The binder covers a mostly helical surface of a DUF2551 domain-containing protein from Euryarchaeota. Small and hydrophobic residues line the middle of this patch, with arginines, loops and strands around its edge.

Target sequence: MRSPHEIKAVIEGRLRMYLSRDQTGVRHAMLKLFLKIKTLTIAKICELLNRRFKISYHSVAAMVGIIASRIGILHVMKNKEGTHSVYQIKEQYADLVAGIVGAV

Starting minibinder, 93 residues: DDEEDEELAEDFIYGFVQAVGNEEASSSSLSPASRRLIRRFRRKYQRLLSRGISLDRRIRRELLREFRREAPRDLRELYRRTKREYRRLLRAQ

Structure prediction before any mutation:
Amino acid sequence: MRSPHEIKAVIEGRLRMYLSRDQTGVRHAMLKLFLKIKTLTIAKICELLNRRFKISYHSVAAMVGIIASRIGILHVMKNKEGTHSVYQIKEQYADLVAGIVGAV
Amino acid sequence: DDEEDEELAEDFIYGFVQAVGNEEASSSSLSPASRRLIRRFRRKYQRLLSRGISLDRRIRRELLREFRREAPRDLRELYRRTKREYRRLLRAQ
Repeated sequence: MRSPHEIKAVIEGRLRMYLSRDQTGVRHAMLKLFLKIKTLTIAKICELLNRRFKISYHSVAAMVGIIASRIGILHVMKNKEGTHSVYQIKEQYADLVAGIVGAV
Repeated sequence: DDEEDEELAEDFIYGFVQAVGNEEASSSSLSPASRRLIRRFRRKYQRLLSRGISLDRRIRRELLREFRREAPRDLRELYRRTKREYRRLLRAQ
């Protein structure tokens, strides 16, 4: 069983590896959106990223899925009506993410 | 190079399955068989995906192997096209 400190260190390693392979800046841009906007849908992320990147809806959704499940820093929730998924950075990791994204 | 592409495929399959399952209306062009497969995979792995702790490499490989074995042609084409775009977005021209 891992302590909270050990889990946070694992998540830090995942974030650094995830960003180390980002030659175009798309992964950085995605994480910055989650730092600036409390609650995001895939459609909104797609709209915002397409200002700088040519990226399909499915690719955006897949990237968000990786961040949520493999890195483990997002809450996945339903909107008030229960009709679609919304995503929010977990509060305990917001400062960690901000530090790593800003360090580049 | 083949090892790097395989690693990318293992990383990507998680997000892809969850994405297709979460946005069913945007996937309306997929056959009923493809949609049923995505629901089955999502159900099988959904508990682990929602825990906030990433799934280990063994589980990702298992999912990818099952996907490659069972995915209908339309779903395989969507997966390949989406993965190729994702790889391009990660790498400079």

Nothing here was measured: structures and outcomes alike are computed predictions. The binder engages mainly through helices 1 and 4. Each variant is made from the running best, initially the starting design, and compared with it. Residues belong to the binder unless marked as the target's.

What happens when D11G removes an acidic side chain from helix 1?

Prediction: The variant is predicted to bind better and becomes the running best. D11 forms a salt bridge with target R70, whereas glycine only grazes target A62, G65, I66 and S69. The pose shifts and E10 takes over the bridge, suggesting that glycine lets the helix settle without sacrificing the charge pair.

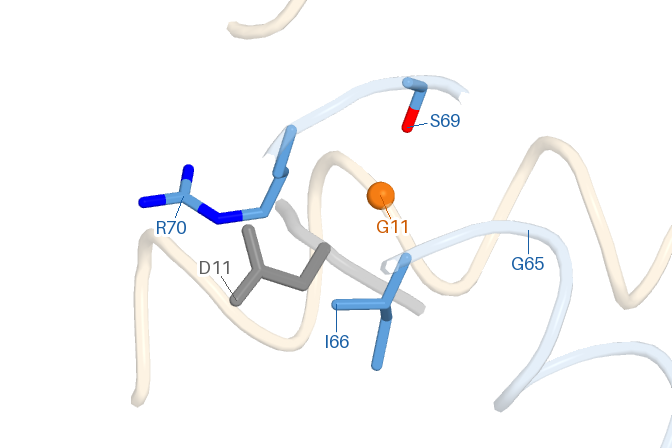
D11G near target G65, I66, S69 and R70, with the old binder overlaid on the new pose (old side chain gray, new residue orange, target blue). Only one of the repeated predictions is pictured each time, with dashes for its possible hydrogen bonds; the text follows the consensus of the predictions, so the two can differ.

How does L89T, in helix 4, affect the complex?

Prediction: Predicted affinity decreases, so L89 stays. Threonine still meets target I55, but the backbone hydrogen bond to target T24 disappears, as do E85's bonds to target S59 and the target S56 backbone. A short, beta-branched residue may seat this helix end less well.

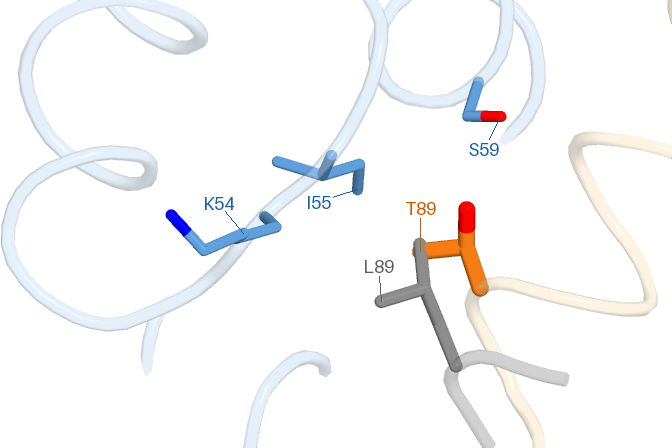
L89T beside target K54, I55 and S59.

What does an aromatic ring do in helix 1, as L8F?

Prediction: This swap is predicted to stabilize the complex and is carried forward. Leucine only brushes target I66, while phenylalanine rests against target A62. The ring probably fills space left above the small alanine.

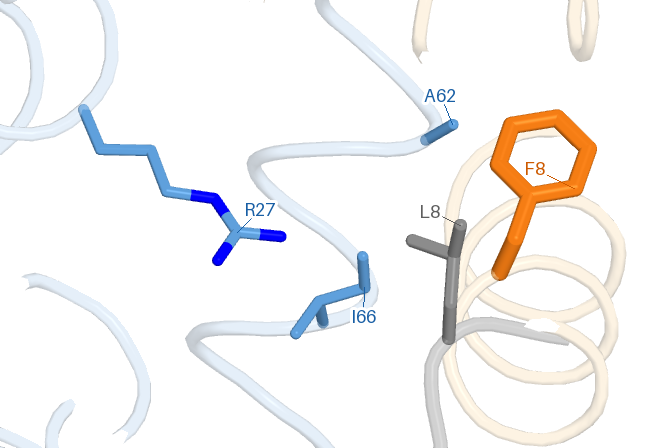
L8F with target R27, A62 and I66.

What follows from N22F, at the end of helix 1?

Prediction: Predicted affinity is essentially unchanged, and N22 stays. Faint contacts with target K78, T83, H84 and S85 give way to a ring against target Y57. A19 loses its own contact with that tyrosine, so gain and loss may cancel.

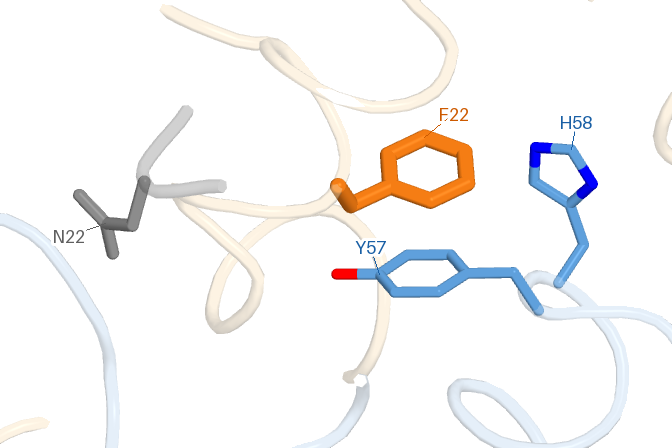
N22F near target Y57 and H58, with the old binder overlaid on the new pose.

How does helix 4 respond to the polar swap L78Q?

Prediction: It is predicted to be tolerated, without a gain, and is not kept. Leucine and glutamine both lie against target H58, so this contact apparently need not be strictly hydrophobic.

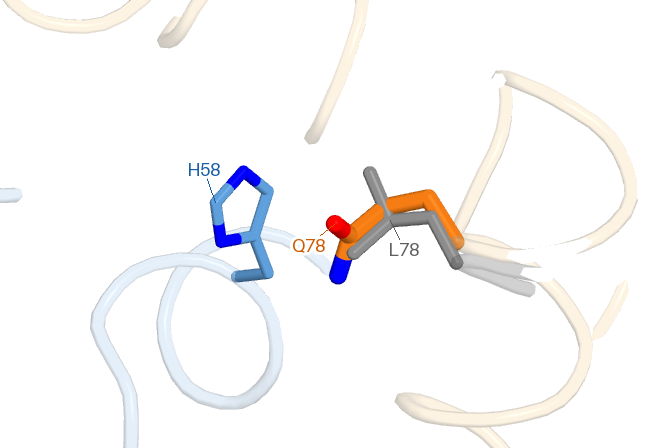
L78Q beside target H58.

What is the combined effect of G11Q+A19T+S27E?

Prediction: The variant is predicted to bind about as well, leaving the running best unchanged. In a shifted pose, Q11 meets target A62, M63 and I66, while T19 leaves target I42 and Y57 to hydrogen-bond with the target A61 backbone. Loop position 27 makes no lasting contact either way. E7 and Y14 lose contacts, perhaps offsetting the gains.

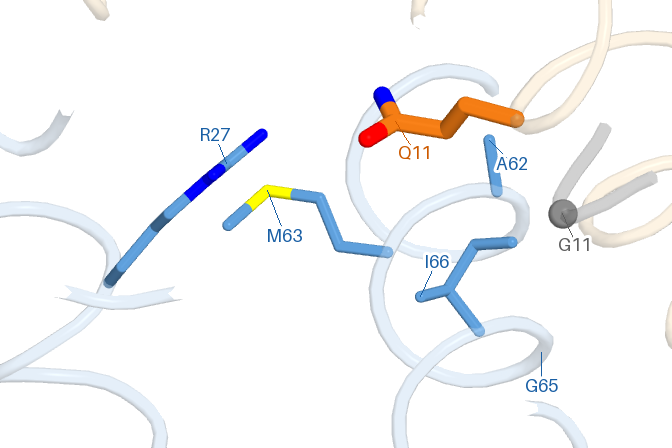
G11Q among target R27, A62, M63, G65 and I66.

How does T82H+L90W+A92S fare, in and just beyond helix 4?

Prediction: It is predicted to bind far worse and is dropped. H82 keeps target H58 but loses target S59. Positions 90 and 92 lose their backbone hydrogen bonds to target Q23, W90 scarcely reaches target R27, and the pose shifts. The binder's tail seems to lose its anchor, though no single swap can be blamed.

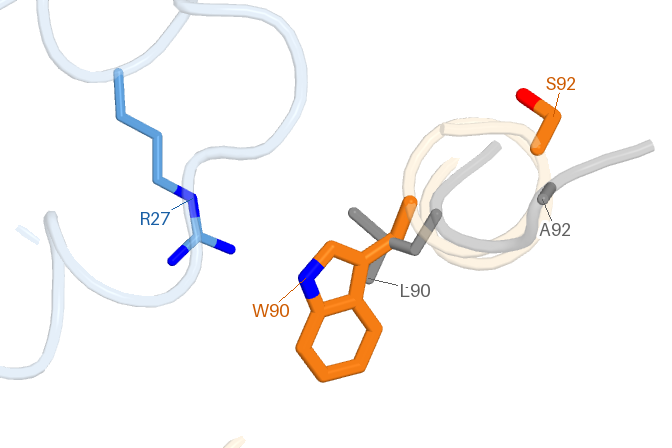
L90W and A92S near target R27, with the old binder overlaid on the new pose.

What comes of enlarging a helix 1 ring with F12W?

Prediction: The swap is predicted to be damaging, so F12 remains. Tryptophan contacts target A62 more fully than phenylalanine does, and E24 gains a contact with target Y57. These contacts do not explain the decline.

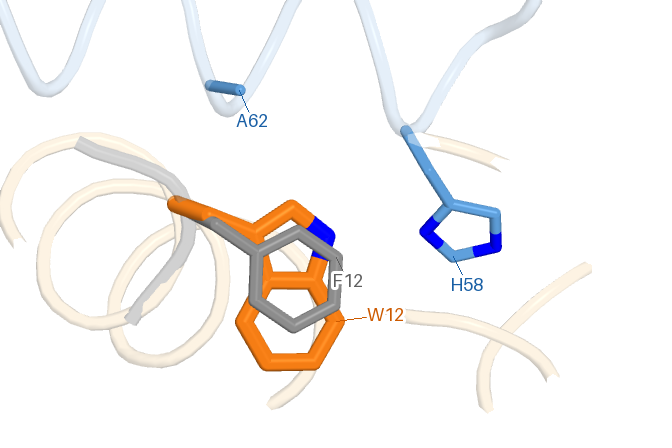
F12W with target H58 and A62.

Where does Y14Q+E23A+L78H stand against the running best?

Prediction: It is predicted to destabilize the complex and is set aside. In helix 1, Y14 covers target G65, A68 and S69; glutamine hydrogen-bonds to the serine but leaves the alanine. In the following loop, A23 cannot keep E23's hydrogen bond to target Y57. Those losses may outweigh the new bonds, including one from H78 to target H58.

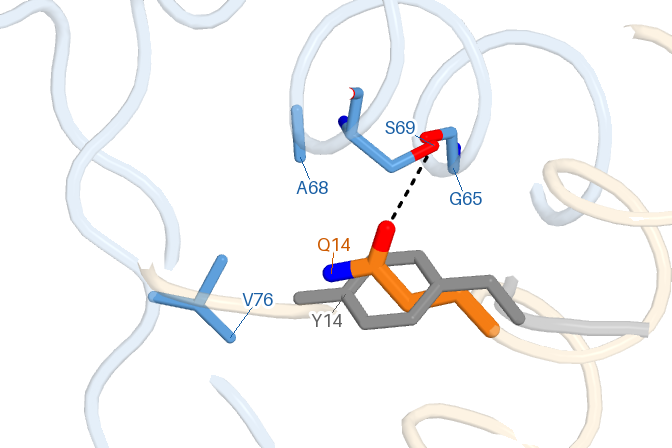
Y14Q beside target G65, A68, S69 and V76.

What results from N22G+Y86F+L89Y?

Prediction: Predicted affinity decreases, and none of the swaps is kept. G22 gains a backbone hydrogen bond with target T83, and Y89 adds contacts with target F53 and K54. F86 stays against target M63 and I66 but lacks the hydroxyl that bonds to target R27. That loss, or glycine's flexibility, could be responsible.

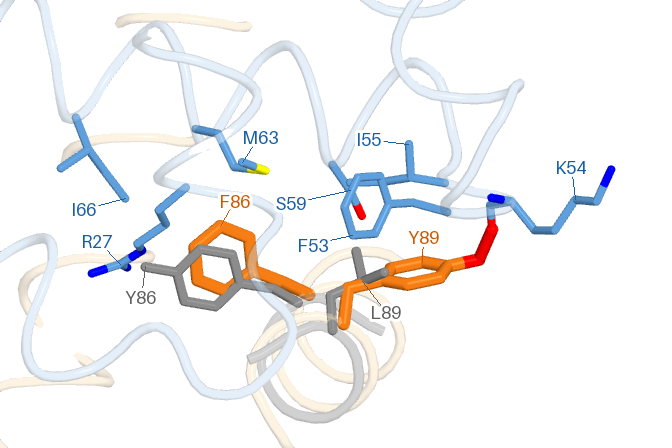
L89Y and Y86F with target R27, F53, K54, I55, S59, M63 and I66.

How does a small branched side chain fare in helix 1, as G11V?

Prediction: The variant is predicted to bind worse, so G11 stays. Valine presses on target A62 and I66, which glycine only skims, but E10 loses packing against target R70, and Y14 against target G65 and A68. The added bulk plausibly props the helix away.

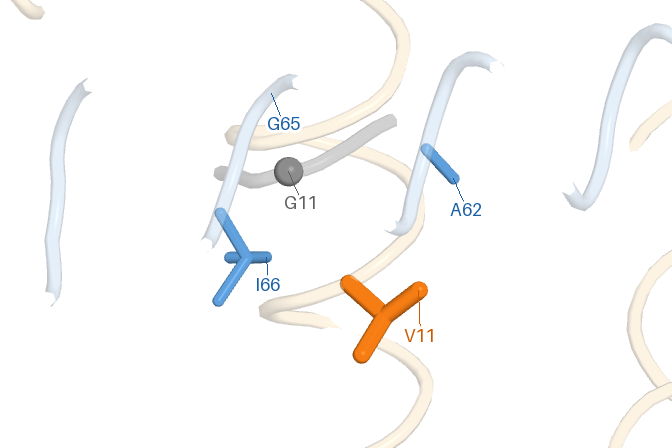
G11V facing target A62, G65 and I66.

What if F16L replaces a helix 1 ring with an aliphatic chain?

Prediction: The swap is predicted to be neutral and is not adopted. Leucine makes only slight contact with target H58, where phenylalanine sits snugly, while E85 gains a contact with target I55. The ring appears dispensable.

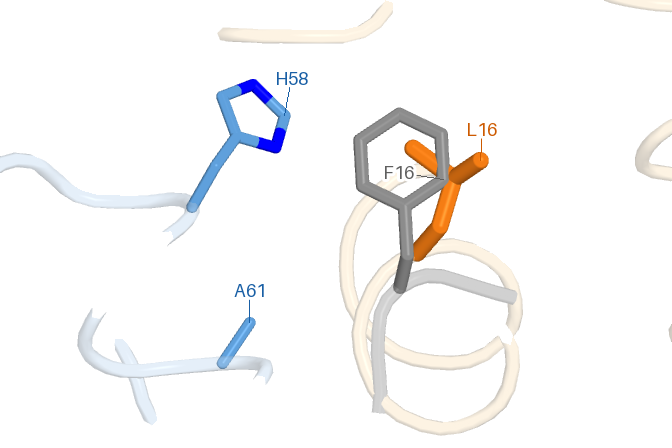
F16L near target H58 and A61.

What does G15Y do within helix 1?

Prediction: It is predicted to be severely damaging and is discarded. G15 lies in light contact with target A61 and G65. With tyrosine, the binder cannot be placed reliably, so there are no new contacts to interpret. Most likely the ring has no room between the helices.

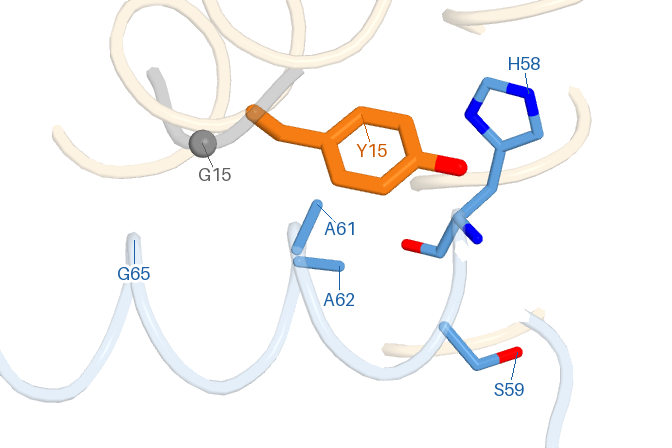
G15Y with target H58, S59, A61, A62 and G65.

How does F16I compare with the running best?

Prediction: Predicted affinity increases, and I16 joins the running best. Isoleucine preserves phenylalanine's contact with target H58, and E85 gains one with target I55. Since F16L shares that gain, the difference may lie in how isoleucine's shape fits the histidine.

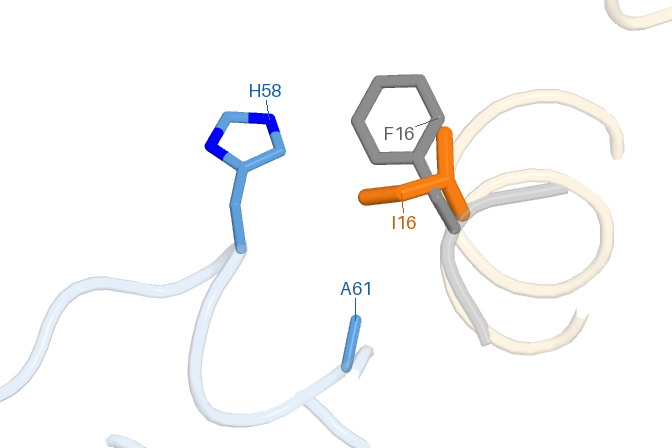
F16I near target H58 and A61.

What is the effect of reversing a helix 3 charge with R60D?

Prediction: Predicted affinity hardly moves, so R60 is retained. The arginine sits near the likewise positive target R70, while aspartate makes no steady target contact. The repulsion removed is presumably minor.

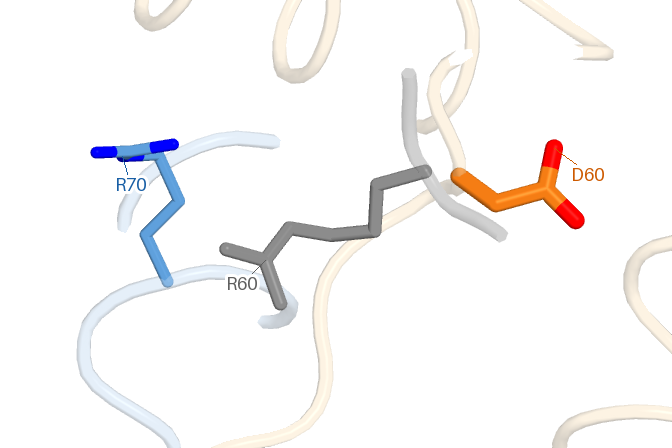
R60D and target R70.

What happens with Y14F+Q18F+L90W, spanning helices 1 and 4?

Prediction: The combination is predicted to be advantageous and becomes the running best. F14 keeps target A68 and S69 and adds target G65 and V76. F18, like glutamine, meets target V76, and bonds to target S85 through the backbone. W90 retains leucine's contacts, adding target R21 and a backbone hydrogen bond to target T24, while E4 gains a salt bridge with target R27. Broader aromatic packing may help, but no swap is isolated, and L90W also appears in a variant predicted to bind far worse.

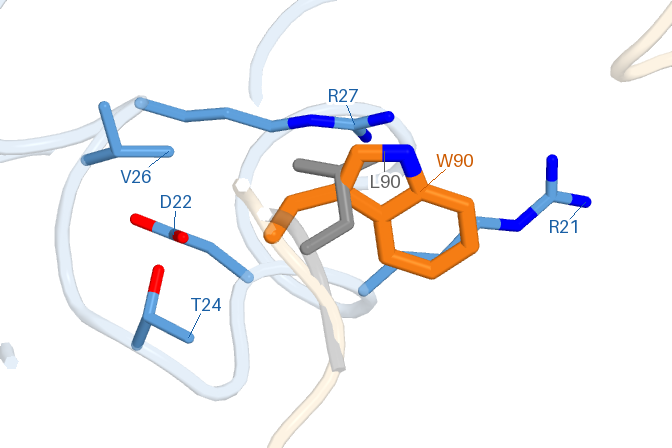
L90W among target R21, D22, T24, V26 and R27.

How does the complex respond to G11F?

Prediction: The swap is predicted to destabilize the complex greatly and is not kept. Where glycine makes only glancing contacts, the ring lodges against target S59, A62, M63 and I66. The pose shifts, breaking salt bridges from E3 to target R70 and from E4 to target R21. Bulk here seems to displace helix 1.

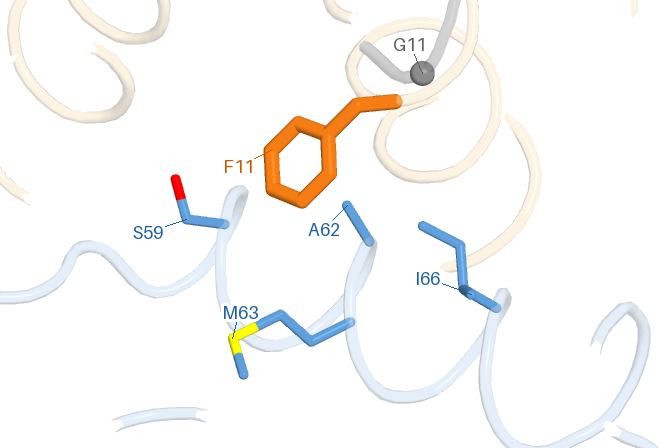
G11F against target S59, A62, M63 and I66, with the old binder overlaid on the new pose.

The best design overall carries L8F+D11G+Y14F+F16I+Q18F+L90W. It is predicted to bind far better than the start, and its interface is modelled with confidence.

Final sequence: DDEEDEEFAEGFIFGIVFAVGNEEASSSSLSPASRRLIRRFRRKYQRLLSRGISLDRRIRRELLREFRREAPRDLRELYRRTKREYRRLWRAQ

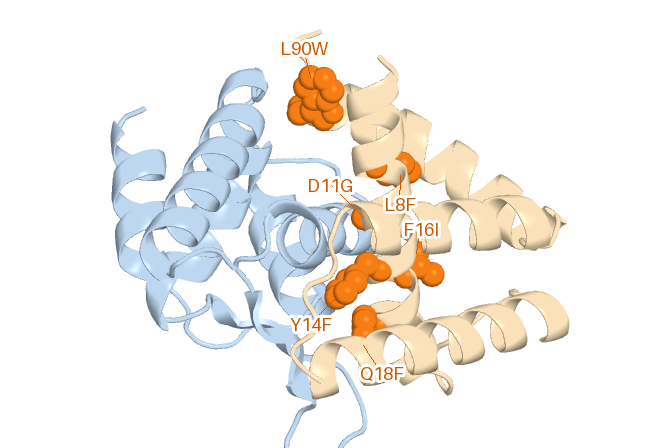
The final complex, with the target pale blue, the binder pale orange and side chains that differ from the start as orange spheres.

Against this target, the predictions favor glycine at binder positions 11 and 15, where helix 1 passes target A61, A62 and G65. Around them they favor hydrophobic side chains: F8 and F12 on target A62, I16 on target H58 and, as part of a set with W90, F14 and F18 by target V76. Acidic E3, E4 and E10 pair with the target's arginines, and E23 hydrogen-bonds to target Y57.

Along helix 4, the favored design keeps T82 against target H58 and S59, E85 bonded to target S56 and S59, Y86 bonded to target R27, and L89 against target I55, with the tail's backbone bonded to target Q23 and T24. The predictions argue against tyrosine at 15, tryptophan at 12, threonine at 89, and aspartate, valine or especially phenylalanine at 11, where glutamine is tolerated in one combination with a shifted pose. A swap that adds local contact can still lower predicted affinity, so it pays to check what the rest of the interface gives up.